How can a nanobody grip a protein surface where exposed strand backbone, greasy side chains and acidic groups lie side by side? Each calls for different chemistry, and the binder's loops must serve them all in one pose. The target here is an invasion associated locus B family protein from Hyphomicrobiales, or possibly one domain of it. All the structures and binding effects described are computed predictions rather than measurements.

Target sequence: MRMRKIVYAGLAATVIGVLSLQTAASAAEMFDSGGTWNAACDSAMTCRLTTSEMPADDGGLAIPAFVKADKPHAPVMMVLPTITGMETLNRDGVFTIAVDGHDIVSIAVKDLKKDDAEGGYVTRDQAIVQPVLAAARVGRDEIMVSYLGPDTQEVATADLTGLHASLDWLSEQQQPGSGS

Starting nanobody: QVQLVESGGGLVQAGDSLRLSCAASGRTSSIYLVAWFRQAPGKEREFVAAILMYGGGTYYADSVRGRFTISKDNAKNTVNLRMNSLKSEDTAIYYCAATSSGKIPLVPSPEDINYWGQGTQVTVSS

Modelled complex:
């Protein structure tokens, strides 16, 4: 069976072939930092570092999320969400990520993969992802992401509250060395 | 929350160069675009140049392209406008402008601006 057609057996149910049902309803480990950044891991120990901030109403741009499977050497994936999750951005457009007012990376859309399931564009290029995480971990004020399109720039920001604690919690949830 | 202060205006001869500076203070990390506008007597404010505070892109009005250069100095928290080959038509009050909006046209109009400086006079005599 394809996973997107998971049948969740009724609560009273005879749950037949319910492997697919359990994947979506499995308990998750969650860390509420009390700040903007929080963390969660699903039952497969795929972990996410995300913000609680909603995207800007006028921009459609959201702060990056970071995802890592619980596998040796799994690369960390950075997600650059868009407001609809389905938008196709101009290939020559550029994302820039900055921490505390300093540019860290710039990435052309053509160098990213559109991933509708993640709701935006993704990269596993550790030459991009790791500098962002390193800067954010030692940052004091905020992270910013911008998208430079043909005629406009879109910008979203988040403070860094809770990010350090969320990263520490994540490293405790996965195998030693998995947070690097 | 952001204050902008221009400097460097004055009286010059046609063909001369002049450098304007815009010093920003306050919550400057929330400033995403800085622009220069100018207003000649009897005219509306018009866009001159813009710079992205992140990513570094620059944009110019056609009337100044090739003559004016906008740049930033992150260490001094300033944005500069180098004006070369000045013409009498460049005579105006020059305003530093900044926006903190999450969606910004690359060539902003005055309605897109959150913060204005007080302006500095540039006079180009023949």
């Amino acid at each position: 069976m394809r996973m997107r057609k998971i049948v969740y057996a009724g609560l009273a149910a005879t749950v037949i072939g319910v492997l697919s049902l359990q994947t979506a309803a499995s308990a998750a480990e969650m860390f509420d930092s009390g700040g903007t950044w929080n963390a969660a891991c699903d039952s497969a120990m795929t972990c996410r570092l995300t913000t609680s901030e909603m995207p800007a109403d006028d921009g459609g741009l959201a702060i990056p999320a970071f995802v890592k499977a619980d596998k040796p050497h799994a690369p960390v994936m950075m997600v650059l969400p868009t407001i609809t999750g389905m938008e196709t951005l101009n290939r020559d457009g550029v994302f820039t990520i900055a921490v505390d007012g300093h540019d860290i990376v710039s990435i052309a859309v053509k160098d990213l993969k559109k991933d509708d399931a993640e709701g935006g564009y993704v990269t596993r290029d550790q030459a991009i992802v790791q500098p962002v995480l390193a800067a954010a971990r030692v940052g004091r004020d905020e992270i910013m992401v911008s998208y430079l399109g043909p005629d406009t720039q879109e910008v979203a920001t988040a403070d860094l509250t809770g990010l350090h604690a969320s990263l520490d919690w994540l490293s405790e949830q996965q195998q030693p060395g998995s947070g690097s | 929350q952001v204050q902008l202060v221009e400097s460097g205006g004055g009286l010059v001869q046609a063909g001369d160069s002049l450098r304007l500076s815009c010093a920003a203070s306050g919550r400057t990390s929330s400033i995403y675009l800085v622009a220069w506008f100018r207003q000649a007597p009897g005219k509306e404010r018009e866009f001159v140049a813009a710079i992205l505070m992140y990513g570094g892109g620059t944009y110019y009005a056609d009337s100044v392209r090739g003559r004016f250069t906008i740049s930033k100095d992150n260490a001094k928290n300033t944005v500069n406008l180098r004006m070369n080959s000045l013409k009498s038509e460049d005579t105006a009050i020059y305003y530093c402008a900044a926006t903190s909006s999450g969606k910004i046209p690359l060539v902003p109009s005055p309605e897109d601006i959150n913060y204005w400086g007080q302006g500095t006079q540039v006079t180009v005599s023949s």

Numbering runs sequentially along each chain rather than following an antibody scheme. Each trial edits the template, meaning the best design so far.

Problem 1. Binder Tyr54, in CDR2, rests against target Ala98, Gly101 and Met144. Which direction does binding move with Tyr54Leu?

Solution. Predicted binding stays about flat, so the template is unchanged. Leucine keeps Ala98 and Met144 and trades Gly101 for target Ser146. An aliphatic side chain apparently covers this patch about as well as the ring.

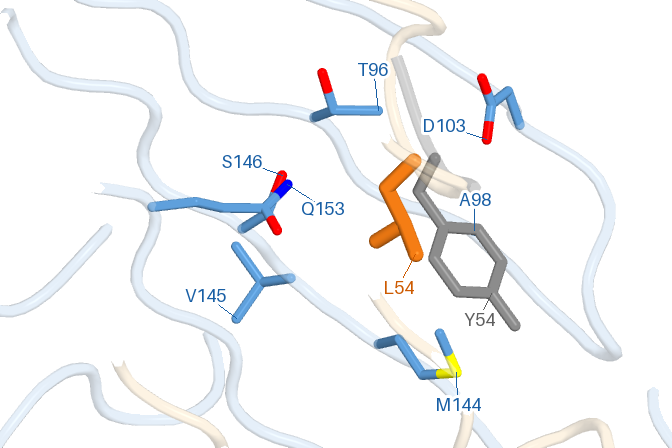
Tyr54Leu near target Ala98, Met144 and Ser146, with the old side chain gray, the new one orange and target residues blue. Here and below, any dashes link polar atoms that lie close in one sampled model; the text goes by what most predictions agree on, which may be fewer bonds.

Problem 2. Tyr54Glu replaces the same ring, beside target Ala98, Gly101 and Met144. Does this variant bind more tightly or more loosely than the template?

Solution. Far more loosely, by prediction, and the edit is dropped. No reliable binding pose emerges. A carboxylate probably suits neither the nonpolar patch nor the nearby target Asp103.

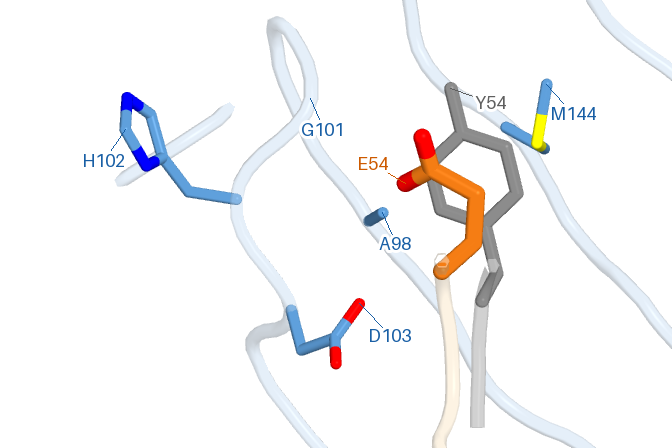
Tyr54Glu with target Ala98, Gly101, Asp103 and Met144.

Problem 3. Binder Leu106, in CDR3, nestles against target Leu148, Asp151, Thr152 and Gln153, and forms a main-chain hydrogen bond with Asp151. Does Leu106Glu weaken the interaction?

Solution. Yes, the predicted interaction weakens greatly, and leucine stays. The variant cannot be placed with confidence. Glutamate likely gives up hydrophobic contact with Leu148 while bringing negative charge toward Asp151.

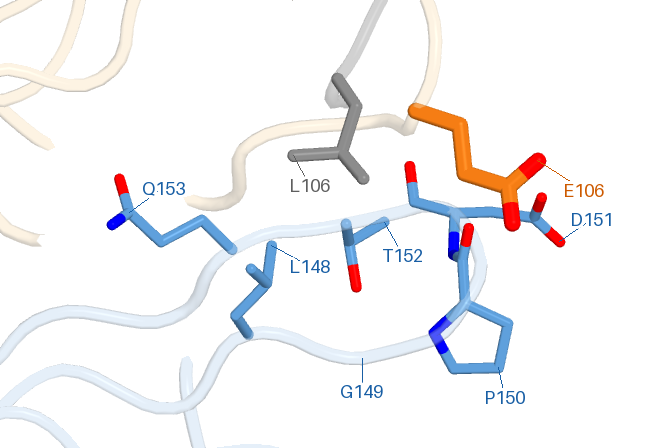
Leu106Glu laid onto the earlier design's pose, with target Leu148, Asp151, Thr152 and Gln153.

Problem 4. Binder Ser29, in CDR1, only grazes target Glu142, while Ile104, in CDR3, pairs its backbone with target Gln153. Which way does binding move with Ser29Arg + Ile104Val?

Solution. Upward in the prediction, and both edits enter the template. Arg29 forms a salt bridge with target Asp141, hydrogen-bonds to the backbone of Asp100, and lies against Asp100 and Gly101. Val104 retains the backbone pairing. A long cation reaching acidic loops is a plausible explanation, but the trial does not separate the two edits.

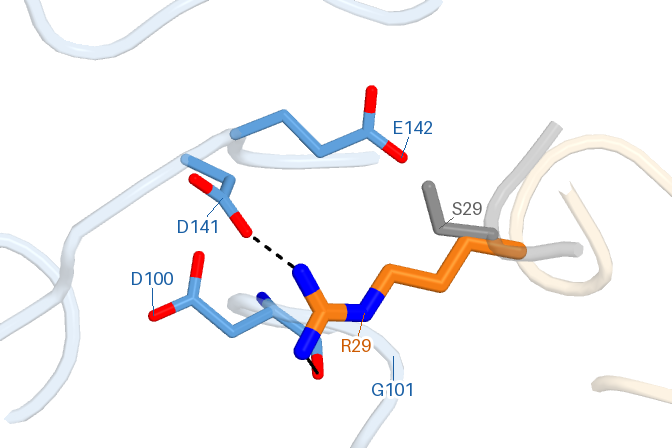
Ser29Arg with target Asp100, Gly101, Asp141 and Glu142.

Problem 5. Binder Gly55, in CDR2, hydrogen-bonds through its backbone to target Asp103. Is binding tighter or looser with Gly55Asp?

Solution. It is predicted to be much looser, so glycine remains. The model finds no convincing pose. The new carboxylate may repel Asp103, and a side chain may also crowd a spot where the backbone approaches closely.

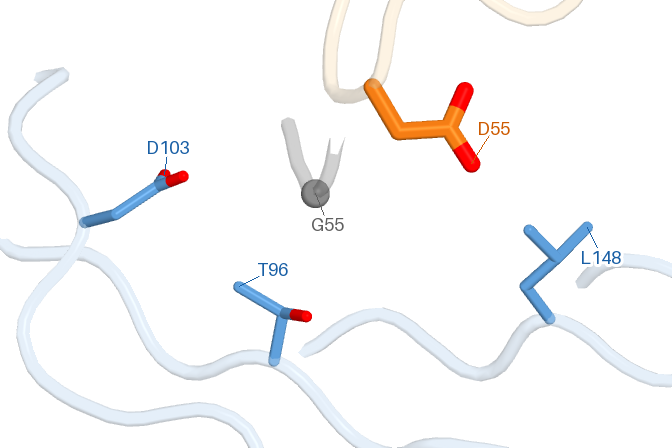
Gly55Asp with target Thr96, Asp103 and Leu148.

Problem 6. In CDR3, binder Gly102 pairs its backbone with target Val155, and Leu106 sits against the target's Leu148 and Asp151 to Gln153. Does Gly102Tyr + Leu106Trp weaken the interaction?

Solution. Yes, the computed loss is large, and neither edit is kept. No dependable pose remains. Two bulky rings could keep CDR3 from lying along the target strand, although either edit alone might be responsible.

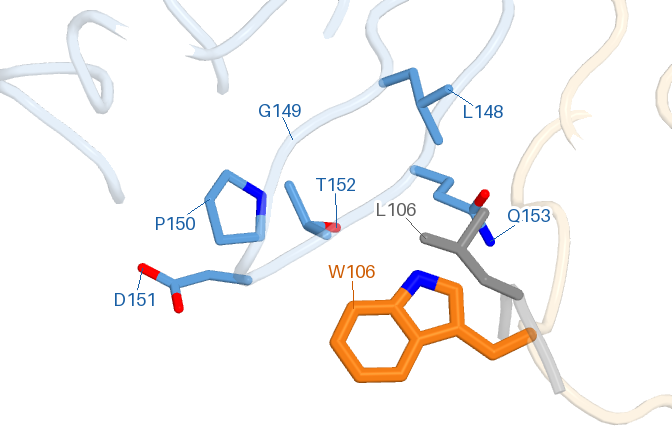
Leu106Trp with target Leu148, Asp151, Thr152 and Gln153.

Problem 7. Leu106Ser puts a small polar residue in place of the leucine that contacts target Leu148, Asp151, Thr152 and Gln153. Where does binding go?

Solution. Sharply downward, as modelled, and the template stands. Again the pose is uncertain. Serine is uncharged, so repulsion cannot explain both this result and the glutamate one. Their likely shared cost is the loss of leucine's nonpolar packing.

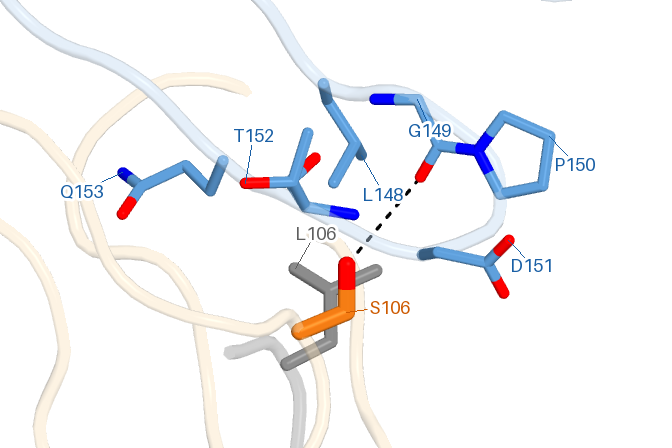
Leu106Ser with target Leu148, Asp151, Thr152 and Gln153.

Problem 8. Binder Tyr32, in CDR1, leans on target Val155. Would the Tyr32Lys variant hold the target more tightly or more loosely?

Solution. Far more loosely, the prediction says, and tyrosine is retained. The variant has no trustworthy pose. A flexible, charged chain is probably a poor substitute for a broad ring against valine.

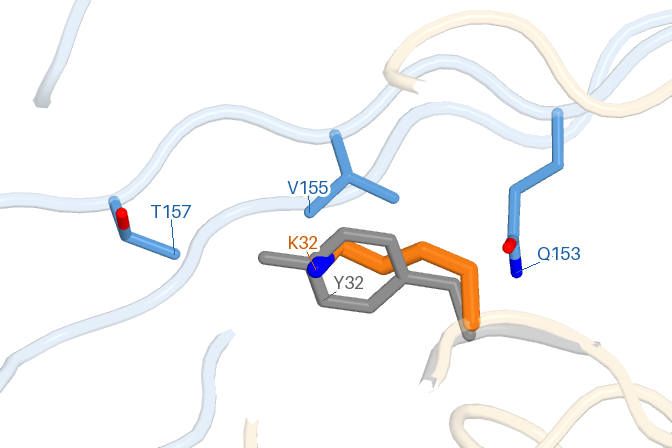
Tyr32Lys laid onto the earlier design's pose, with target Gln153, Val155 and Thr157.

Problem 9. Binder Arg29 makes a salt bridge with target Asp141 and contacts Asp100 and Gly101. Does Arg29Glu weaken the interaction?

Solution. Yes, predicted binding weakens, and arginine stays. Glu29 loses those contacts and places a negative charge close to Asp141. This supports the inference that charge matters at position 29.

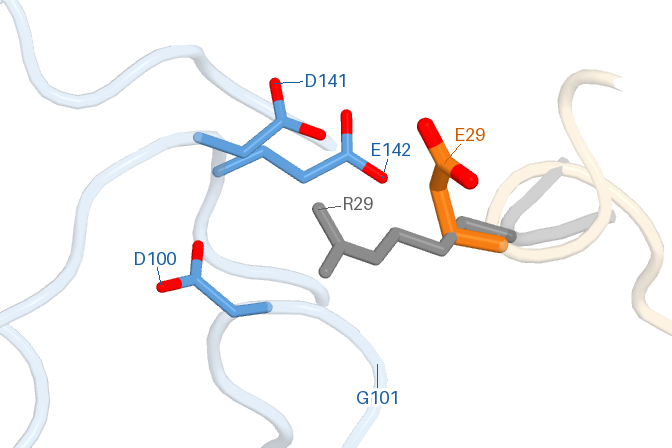
Arg29Glu with target Asp100, Gly101, Asp141 and Glu142.

Problem 10. Gly55Phe adds a ring to the binder residue whose backbone bonds to target Asp103. In which direction does binding shift?

Solution. Downward in the model, so the edit is set aside. Phe55 touches target Thr96, Ser146, Tyr147, Leu148 and Gln153, but the Asp103 bond disappears. Elsewhere, binder Tyr32 gains a backbone hydrogen bond to Gln153, and binder Lys103 a salt bridge with target Glu154. Meanwhile Arg29 lets go of target Asp100, and Tyr54 of Gly101. The ring seems to shift the binder, costing more than the new contacts repay.

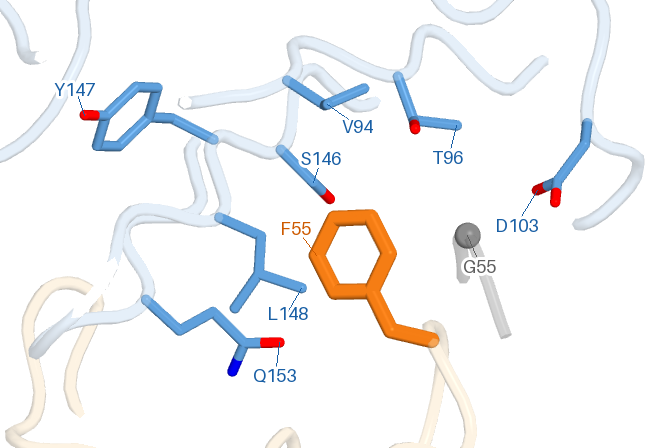
Gly55Phe with target Thr96, Asp103, Ser146, Tyr147, Leu148 and Gln153.

Problem 11. In the present template, binder Tyr54 contacts target Ala98, Gly101 and Met144, and its backbone bonds to Gln153. Does Tyr54His make binding tighter or looser?

Solution. Tighter, by prediction, and histidine joins the template. His54 keeps Gly101 and Met144, gives up Ala98 and the Gln153 bond, and now touches and hydrogen-bonds to target Asp103. Binder Tyr32 also gains contact with Met144. Histidine appears to combine the packing that leucine offered with a hydrogen-bond donor, and it lacks glutamate's negative charge.

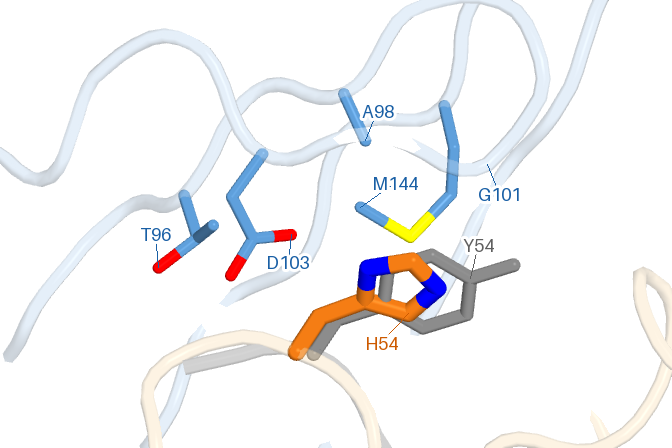
Tyr54His with target Ala98, Gly101, Asp103 and Met144.

Problem 12. Binder Leu52, in CDR2, lies against target Leu148 and Gln153. Does Leu52Val weaken the interaction?

Solution. No, the computed interaction is essentially unaffected, and the template keeps leucine. Valine reaches both of the same target residues, which suggests that a slightly shorter hydrophobic side chain suffices.

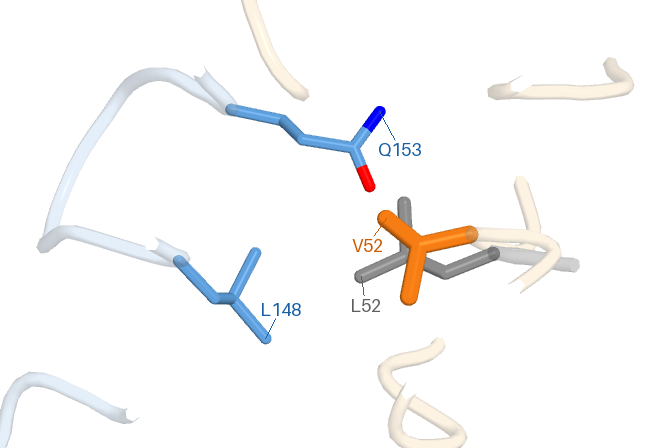
Leu52Val with target Leu148 and Gln153.

Problem 13. Binder Gly102 meets target Val155 only through a backbone hydrogen bond. Which way does Gly102Lys move binding?

Solution. Predicted binding rises, and the edit is carried forward. Lys102 preserves the backbone bond, rests on Val155 and hydrogen-bonds to target Thr157. Its methylene groups probably cover the valine while its amino group reaches the hydroxyl. The position evidently has room for a side chain, though this does not settle whether tyrosine would fit.

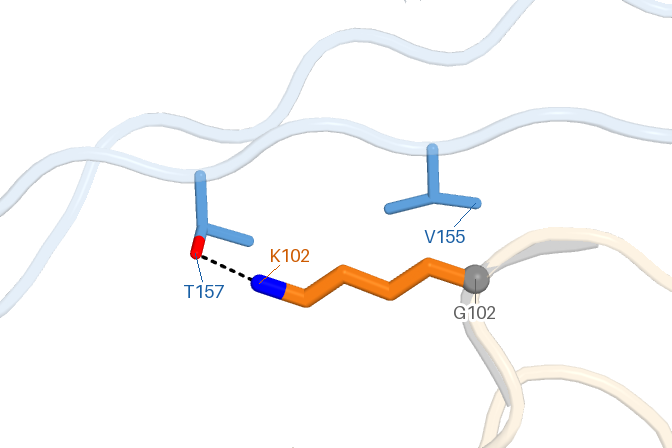
Gly102Lys with target Val155 and Thr157.

Problem 14. Binder Arg29 engages target Asp100, Gly101, Asp141 and Glu142, while Lys102 engages Val155 and Thr157. Arg29Ser + Lys102Gly restores both starting residues. Is the resulting grip tighter or looser?

Solution. Looser in the prediction, so arginine and lysine both stay. Ser29 merely brushes Asp141 and Glu142, and Gly102 keeps only its backbone bond to Val155. Binder Tyr32 gains a backbone bond to target Gln153, apparently too little to compensate. The result fits the earlier gains without revealing each reversal's share of the loss.

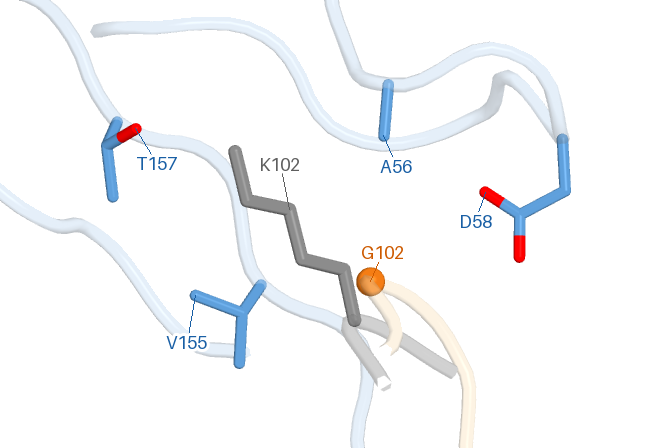
Lys102Gly with target Val155 and Thr157.

Problem 15. Gly55Asn adds a neutral amide where the binder's backbone bonds to target Asp103. Does it weaken the interaction?

Solution. Yes, it is predicted to, and glycine is kept. Asn55 retains the bond, so the contacts do not explain the loss. Since aspartate, phenylalanine and asparagine all fare worse, the loop may depend on glycine's small size or backbone freedom, with negative charge an added penalty.

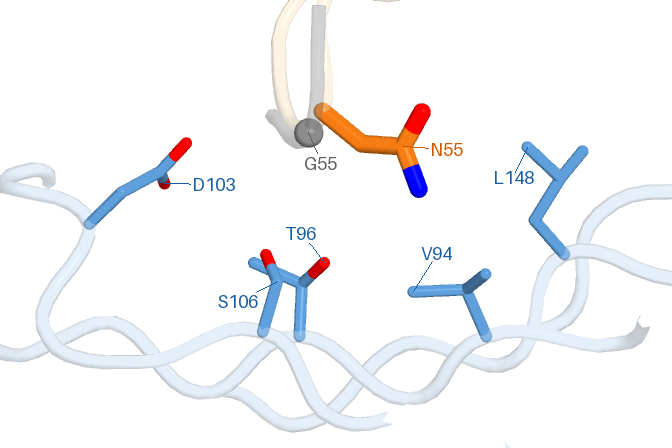
Gly55Asn with target Thr96, Asp103 and Leu148.

The best design overall comes from trial 13 and carries Ser29Arg + Tyr54His + Gly102Lys + Ile104Val. It is predicted to bind far better than the starting nanobody, with a confidently modelled interface.

Final nanobody: QVQLVESGGGLVQAGDSLRLSCAASGRTRSIYLVAWFRQAPGKEREFVAAILMHGGGTYYADSVRGRFTISKDNAKNTVNLRMNSLKSEDTAIYYCAATSSKKVPLVPSPEDINYWGQGTQVTVSS

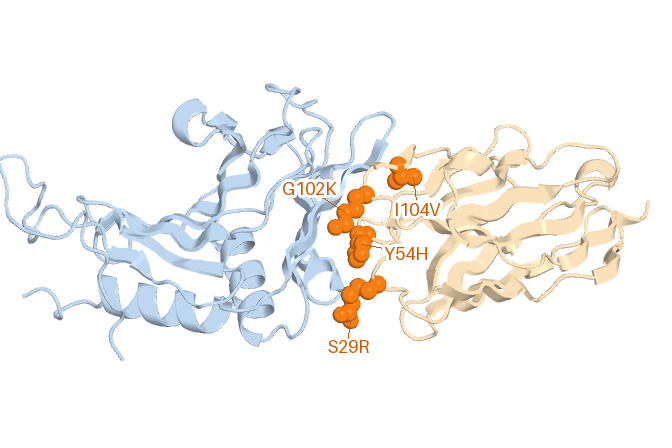
The whole final complex, with the target pale blue, the binder pale orange and the side chains that differ from the start as orange spheres.

The predictions favor a binder whose CDR3 pairs its backbone with the target, through binder positions 102, 104 and 106 facing target Val155, Gln153 and Asp151. Nonpolar contacts surround that pairing: leucine at 106 and leucine or valine at 52 against target Leu148, and tyrosine at 32 against Val155. Position 104 accepts isoleucine or valine. Binder Lys103 lies against target Glu154 but is never varied.

Around this core, the predictions favor hydrogen-bond donors within reach of a partner: arginine at 29 for target Asp141 and the Asp100 backbone, histidine at 54 for Asp103, and lysine at 102 for Thr157. Position 55 does best as glycine. They disfavor acidic residues at 29, 54, 55 and 106, serine at 106, lysine at 32, and the combination of large rings at 102 and 106. Although the site is acidic, it seems to reward polar and positive groups only where they leave its nonpolar packing and backbone pairing intact.